# Reading a minibinder interface on a DUF5071 protein

An asparagine sits in a short loop between two helices, right after an aspartate and an isoleucine. It marks the site explored here on a DUF5071 domain-containing protein from Paenibacillaceae, a surface that mixes acidic side chains with aromatic rings.

Target sequence: MSNLQQLVPKHKHDLEVINKLRELKNNEVDISSIMDDLFDWLQDINWPVAQELCKVLPRYKADDLLPRIYMVLNSDDECWQYSCIYFLIPNLNTDLLNEVKDELLRIIQNPTPNEVLSEINQVAKEIFESIF

Starting minibinder, 63 residues: GLTRKELIRAAIARAQSYLATALQRRDDTEKGLADYPVNPVVTELYIRFLIKLIAAIREELAQ

A model of the two together, with the target as the first chain:
């Protein structure tokens, strides 16, 4: 893969790129450099690429995923949090779930005012209880 | 940089845009016009979340 930007969706319906990501073996290509761009596409779960990315991204390395999951869960963007909490996190393997557990607990137990008002803390609680 | 109220207004506009997109895609799917149909259960849950979020951000702006 000489040009990794070809693996970043170009628009909301760019499902062909998602198929390429699905077929890519993560142990053969380092995609760390585009992982921020891929996570940006999760901002609105109604975008078709966002839902498909939530199914594909869990295959990738903890070092690529966890920094971005932590960043999203501590962001001011509750729609981004919604995509991550409701669609991405439930697809993570057990080791990754254990790594994000405390970040979900923060939202449940010590939410920001906006997290309370949006009720994303209730979404986090529901997902936490379904997994742990 | 942007003021607090300008940031809150931008957040409202983003959430309203996401809601409009979700409503339009639901409508297109129901009419058989969607290139990429939506799952109705998933979409209704997201629409409900967006409505709550917009209400919350409007309350924040009023302060």
């Amino acid at each position: 893969m000489s040009n990794l930007q070809q693996l970043v969706p170009k628009h909301k319906h760019d499902l062909e790129v998602i198929n390429k990501l699905r077929e890519l073996k993560n142990n053969e290509v380092d995609i760390s450099s585009i992982m921020d761009d891929l996570f940006d596409w999760l901002q609105d779960i109604n975008w078709p690429v966002a839902q498909e990315l939530c199914k594909v991204l869990p295959r990738y390395k903890a070092d690529d995923l966890l920094p971005r999951i932590y960043m999203v869960l501590n962001s001011d963007d509750e729609c981004w949090q919604y995509s991550c909490i409701y669609f991405l996190i439930p697809n993570l393997n057990t080791d990754l779930l254990n790594e994000v557990k405390d970040e979900l607990l923060r939202i449940i137990q010590n939410p920001t005012p906006n997290e309370v008002l949006s009720e994303i803390n209730q979404v986090a609680k529901e997902i936490f209880e379904s997994i742990f | 940089g942007l003021t607090r109220k300008e940031l809150i207004r931008a957040a409202i506009a983003r959430a309203q845009s996401y809601l409009a997109t979700a409503l339009q895609r639901r409508d297109d799917t129901e009419k058989g016009l969607a290139d990429y149909p939506v799952n109705p259960v998933v979409t209704e849950l997201y629409i409900r979340f967006l409505i709550k979020l917009i209400a919350a951000i409007r309350e924040e702006l009023a302060q």

All structures and binding effects described here came from computation, and experiments might tell a different story.

In the starting model, the binder's first helix laid Y18 against target D44 and C79, while binder R25 reached the backbone of that loop asparagine, N46. From the binder's connecting loop, Y36 rested on target H13, L15 and P48. The second helix ran from target Y86 and F87, past Y82, to the stretch between N114 and I120. A script chose the replacements, and each variant was built on and compared with the current lead, initially the starting design.

## The second helix and the target's aromatic patch

The first variant, L50I+K52E, was computed to be strongly unfavorable. Binder K52 had formed a salt bridge with target E119, whereas L50 only grazed target C79. The variant could not be placed reliably on the target. A glutamate facing E119 would plausibly turn attraction into repulsion, although L50I may have contributed.

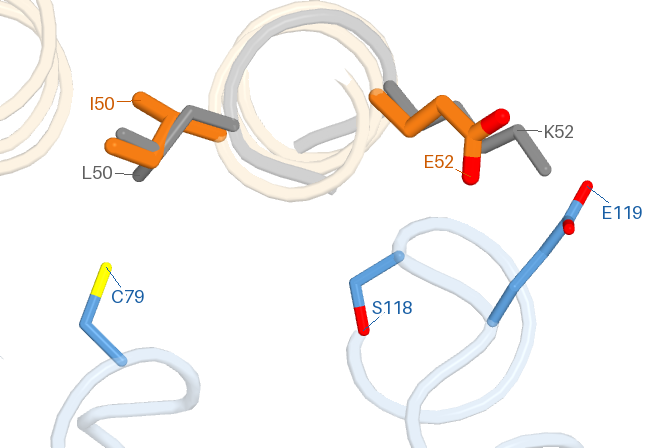
L50I+K52E laid onto the earlier pose near target C79, S118 and E119, with old side chains gray, new ones orange and target residues blue. Each close-up shows one of several predicted models, with close polar atoms joined by dashes; only those that persist from model to model count as bonds in the text.

L45F+Y46L also came out as highly unfavorable. Binder L45 had leaned on target Y86, and Y46 had lain against target D44, I45, N46 and Y82, with a hydrogen bond to D44. No dependable pose emerged. Leucine may have been too short to fill the tyrosine's place, or phenylalanine too bulky next door.

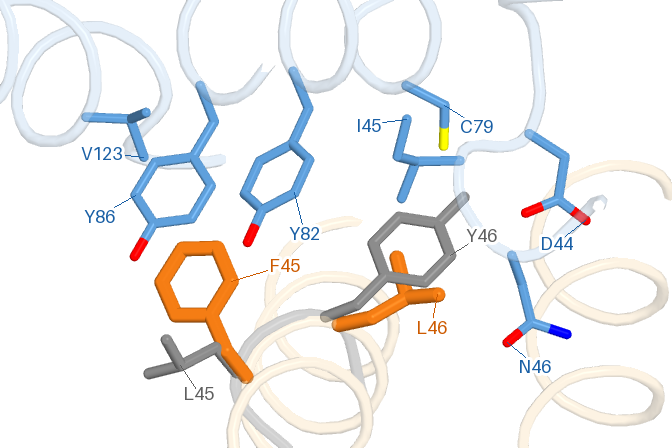
L45F+Y46L overlaid on the earlier pose, with target D44, I45, N46, Y82 and Y86.

For Y46R+L53M, the computed effect was again very unfavorable. Binder L53 had touched target E78 and S118, but the new contacts were uncertain. Arginine at 46 might seem a match for target D44, yet its flexible, charged chain is probably a poor substitute for a ring between target I45 and Y82.

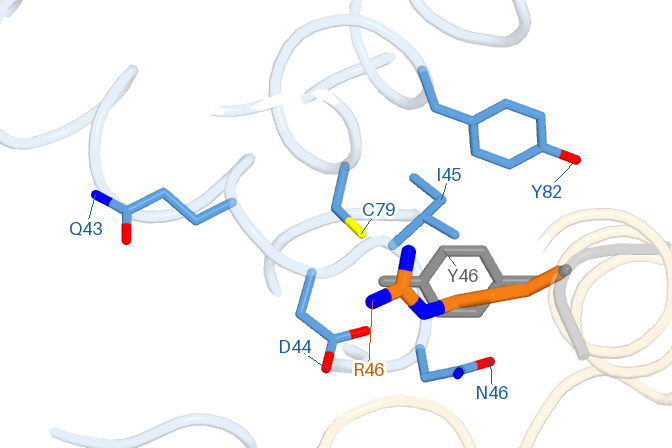
Y46R beside target D44, I45, N46 and Y82.

Y46R+F49I was predicted to be strongly unfavorable as well. Binder F49 had nestled among target E78, C79, Y82 and I120, so this variant removed both rings that met Y82. That loss could explain why no convincing arrangement was found.

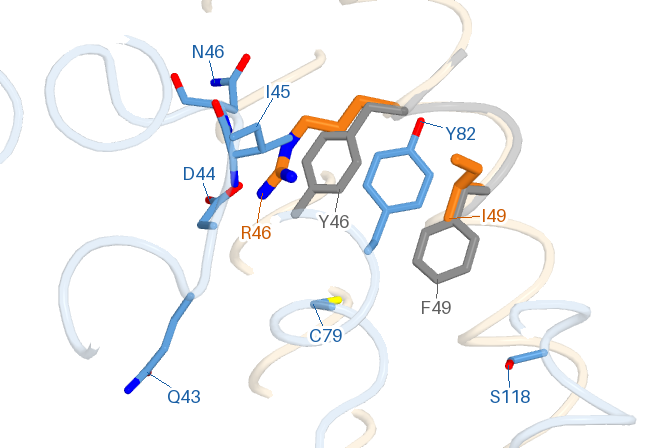
Y46R+F49I superposed on the earlier pose, near target D44, I45, C79 and Y82.

## The connecting loop and the rim

Y36N+E60F was computed to be unfavorable by a wide margin, and its placement was unresolved. A small, polar asparagine would probably cover less of target H13, L15 and P48 than binder Y36 had. Phenylalanine at 60, meanwhile, could not reproduce the glutamate's hydrogen bond to target N114. Either change could have mattered.

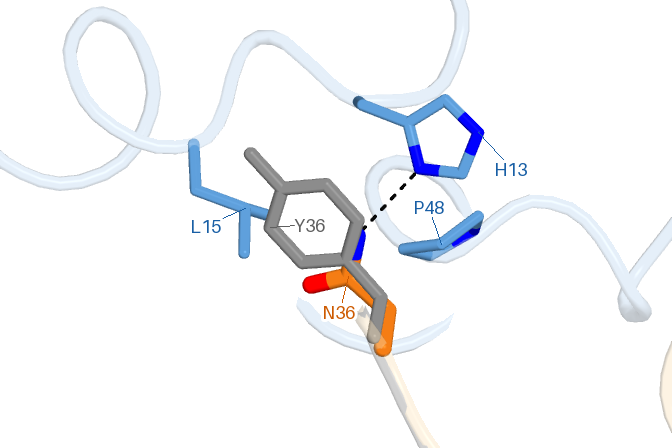
Y36N facing target H13, L15 and P48.

R25G+A56G was roughly neutral in the calculation and was not carried forward. Binder position 25 lost its hydrogen bond to the backbone of target N46 and its contact with P48, while G56 only brushed target L117, where alanine had packed. Those contacts appeared dispensable in the starting design.

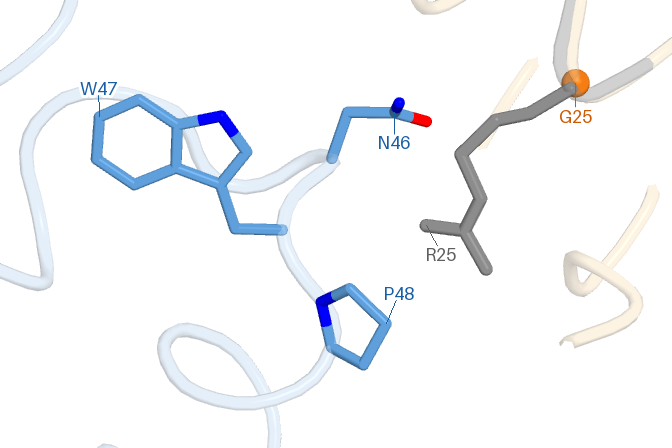
R25G next to target N46, W47 and P48.

## The middle of the second helix

The prediction for F49K+I57L was strongly unfavorable, with no trustworthy pose. Binder I57 had made no lasting target contact, which casts more suspicion on position 49 without proving the case. Even with target E78 nearby, lysine would probably struggle to replace a ring fitted against target Y82 and I120.

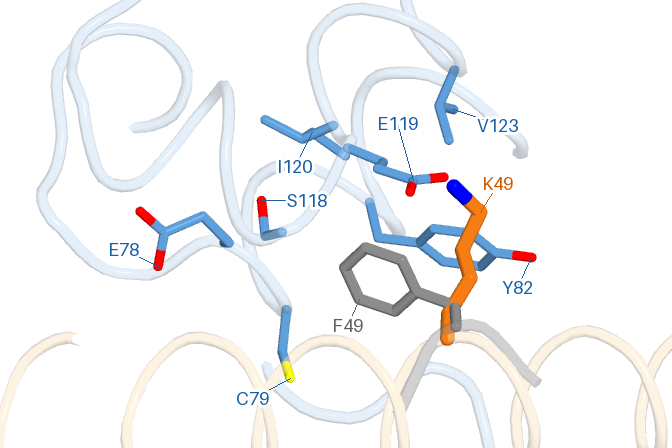
F49K laid onto the earlier pose among target E78, C79, Y82 and I120.

Y46P, made alone, was computed to be highly unfavorable and left the binder without a clear placement. Proline removed the ring that had joined the target's D44–N46 loop to Y82. It also lacks the backbone hydrogen that a helix normally uses, so lost packing and helix distortion were both plausible causes.

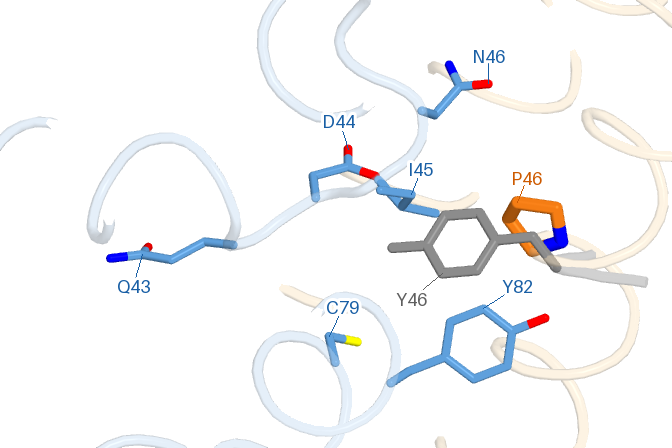
Y46P overlaid on the earlier pose, with target D44, I45, N46 and Y82.

## The first helix and the target's loop

Y18K was computed to be favorable and became the current lead. Lysine kept the tyrosine's contacts with target D44 and C79, and its backbone now hydrogen-bonded to target N46. Binder T21 also settled against N46. A slimmer side chain may have let the helix sit closer, and a positive charge may have suited the acidic surroundings, though no salt bridge appeared.

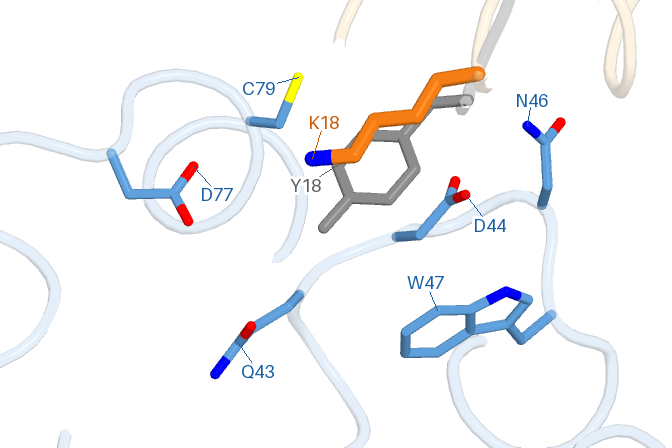
Y18K near target D44, N46, D77 and C79.

K18Q+E60K was favorable in the prediction too, and both replacements were carried forward. Binder Q18 preserved the lysine's contacts and added a hydrogen bond to the backbone of target Q43, a natural job for an amide. K60 packed against target N114, which E60 had only skimmed in the previous lead. Elsewhere, binder R14 gained a salt bridge with target D77, while binder Y46 lost its hydrogen bond to D44. The gain could not be assigned to either replacement alone.

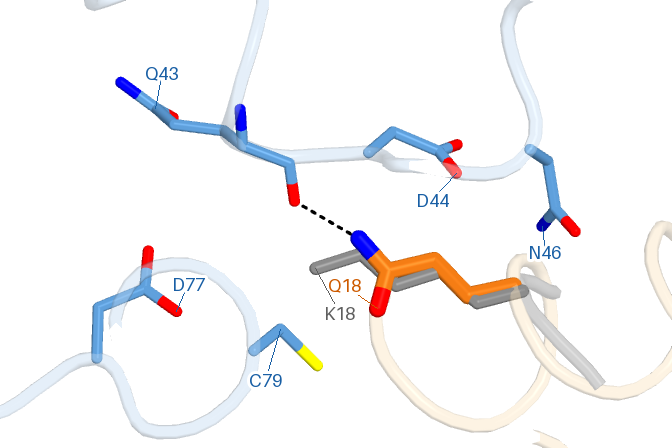
K18Q with target Q43, D44, N46 and C79.

Q18Y+K52R was computed to be unfavorable. Back at position 18, tyrosine spread across target Q43, D44, W47 and C79 but lacked the glutamine's hydrogen bonds. Binder R14 lost its salt bridge, and T21 left target N46. Since R52 kept the lysine's contacts, the ring offered the more visible explanation, though arginine may have shared the blame.

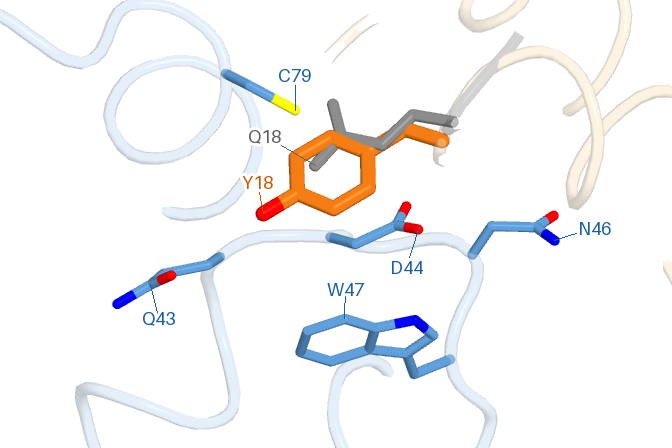
Q18Y against target Q43, D44, W47 and C79.

## Beside target S118 and E119

With L7Q+K52R, the modelled effect was unfavorable. Binder position 7 had no persistent target contact before or after. R52 held the salt bridge to target E119 but no longer touched S118. Both variants carrying K52R had now fallen behind, suggesting that arginine fitted less well, although L7Q could have disturbed the binder's own fold.

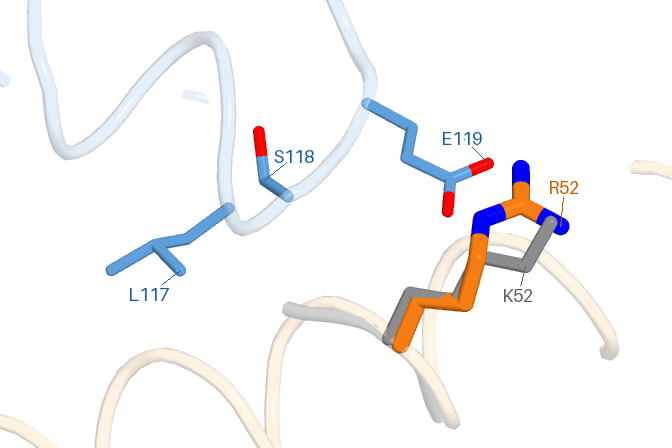
K52R alongside target L117, S118 and E119.

L45I+K52I was computed to be favorable, and this variant became the current lead. Binder I52 lay against target S118 and E119 without any salt bridge. I45 made only glancing contact with target Y82 and Y86, and binder F49 lost touch with C79. The contacts did not readily explain the gain, but they suggested that nonpolar packing could stand in for the charge pair at 52.

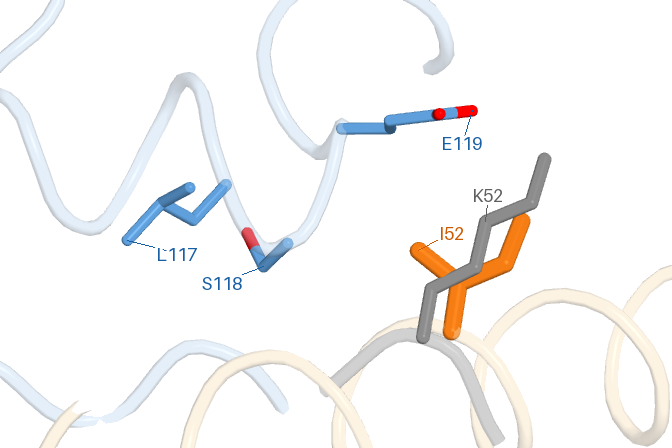
K52I beside target L117, S118 and E119.

## Around target D77, E78 and Y82

R14L+L53F was strongly unfavorable in the calculation and yielded no reliable pose. Binder R14 had hydrogen-bonded to the backbone of target Q43 and paired with D77, and a leucine side chain could do neither. Phenylalanine at 53 may also have crowded target E78, where leucine had fitted.

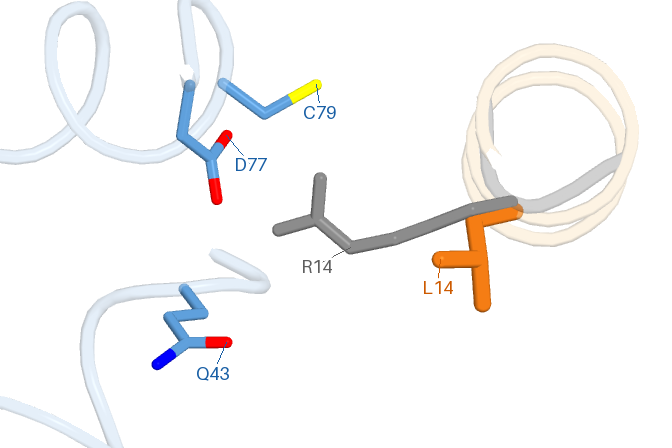
R14L superposed on the earlier pose, with target Q43, D77 and C79.

R25H+Y46E was likewise computed to be very unfavorable, its position on the target uncertain. In the current lead, binder R25 engaged target N46 and Y46 rested on target I45 and Y82. Glutamate at 46 would remove that ring and bring negative charge near target D44, a likely liability, though the histidine's share was unknown.

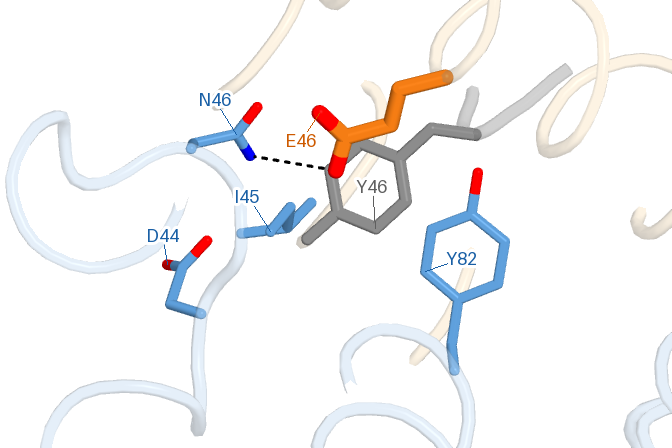
Y46E among target D44, I45, N46 and Y82.

## The face opposite target N46

A22L+R48H had a large unfavorable effect in the prediction. Binder L22 pressed on target N46, which alanine had scarcely reached. Binder T21 lost its own contact there, and R14 lost its hydrogen bond to the backbone of target Q43. Neither residue at binder position 48 steadily met the target. Leucine may have wedged the first helix out of place, although an indirect effect of histidine remained possible.

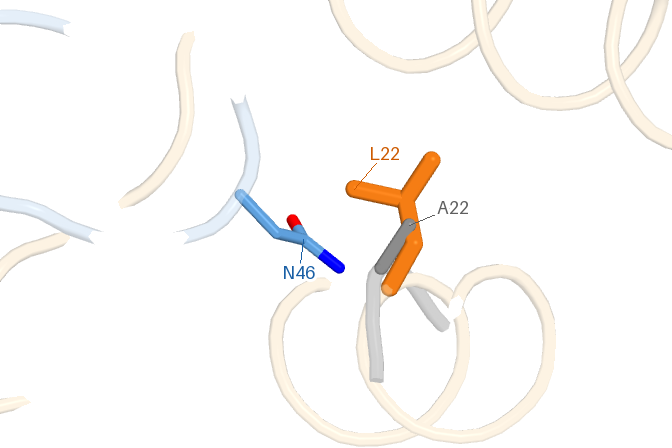
A22L opposite target N46.

T21Y+L53R was computed to be strongly unfavorable, despite attractive new contacts. Binder Y21 reached beyond target N46 to K12 and W47 and hydrogen-bonded to H13, while R53 formed a salt bridge with target E78. However, binder R14 exchanged its hold on the Q43 backbone for another hydrogen bond to that residue, and the Q18 backbone let go of target N46. The larger side chains may have cost the helix its seating.

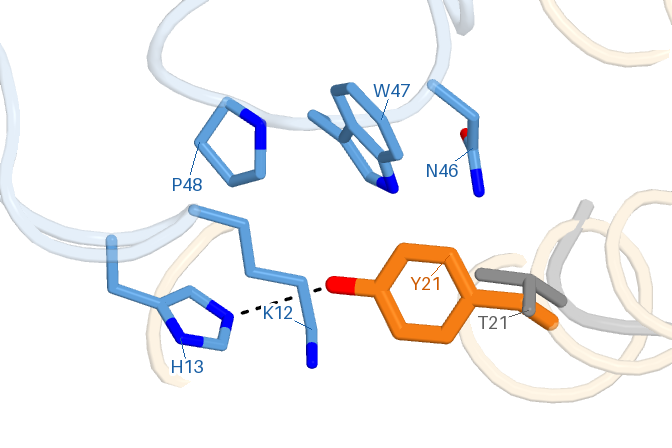
T21Y with target K12, H13, N46 and W47.

On its own, R25D was predicted to be highly unfavorable. Aspartate hydrogen-bonded to target N46 but lost the arginine's packing and backbone contact there. Binder R14 and Q18 both released the backbone of target Q43, and Q18 lost its bond to N46. Because glycine had been tolerated at 25, albeit in a different background, the trouble probably lay in aspartate's charge or bonding geometry more than in the missing arginine.

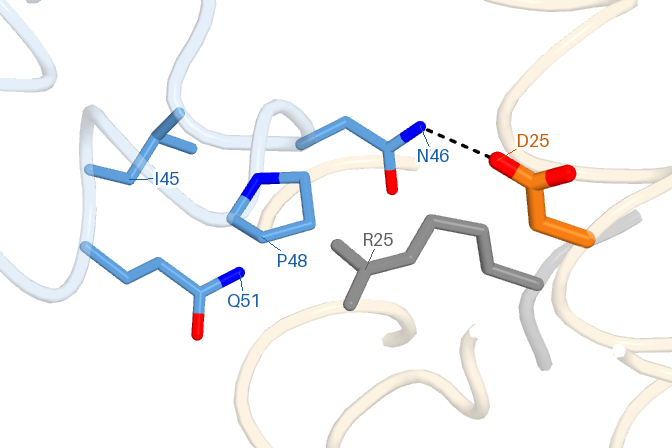
R25D near target I45, N46, P48 and Q51.

The computed result for T21S+V42G was strongly unfavorable. Binder S21 traded packing on target N46 for a hydrogen bond. G42 gave up the valine's contacts with target Y86 and F87 and merely grazed Y82. Once more, binder R14 lost the backbone of target Q43, and Q18 its bond to N46. Lost nonpolar contact, glycine's flexibility and a shifted first helix could each have contributed.

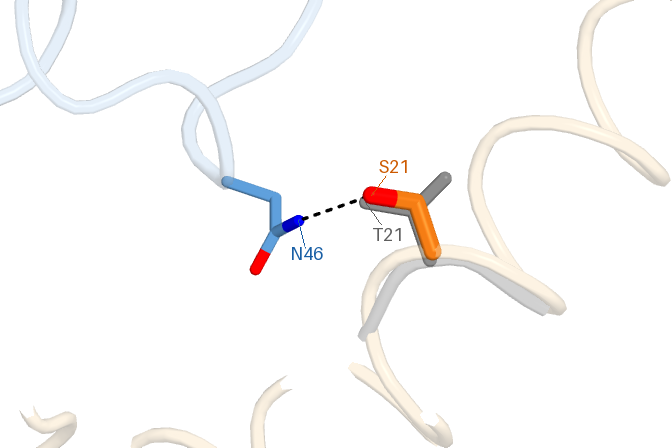
T21S beside target N46.

## What this target wants from a binder

The best design overall was the lead reached with L45I+K52I. It carried Y18Q+L45I+K52I+E60K relative to the start and was computed to be far more favorable, with a confidently predicted interface.

Final sequence: GLTRKELIRAAIARAQSQLATALQRRDDTEKGLADYPVNPVVTEIYIRFLIILIAAIREKLAQ

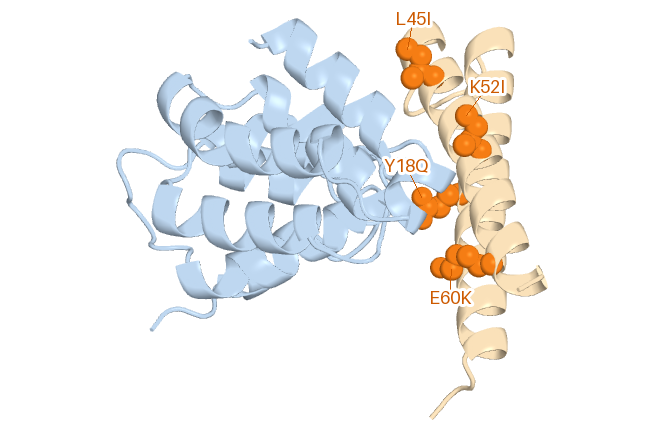
The whole final complex, with the target pale blue, the binder pale orange and the side chains that differ from the start as orange spheres.

On the binder's second helix, the predictions favored keeping aromatic Y46 and F49 around target Y82, with nonpolar V42 against Y86 and F87. Every variant that replaced either ring fared much worse, though only Y46P was tested alone. Packing seemed to matter more at 46 than the hydrogen bond to target D44, which the best design lacked. Further along, the preferred combination placed I52 beside target S118 and E119, L53 against E78 and K60 against N114. In the binder's loop, it retained Y36 over target H13, L15 and P48.

On the first helix, the predictions favored a close, polar fit: arginine at 14 for target D77, a slender residue such as glutamine at 18 for the Q43 backbone, and compact T21 and A22 opposite N46, with R25 retained nearby.

They argued against aspartate at binder position 25 and proline at 46 and, less directly because the replacements came in pairs, against acidic residues at 46 or 52, bulk at 21 or 22, and glycine at 42. Added contacts were a poor trade when the first helix lost its hydrogen bonds to the target's Q43 backbone and N46.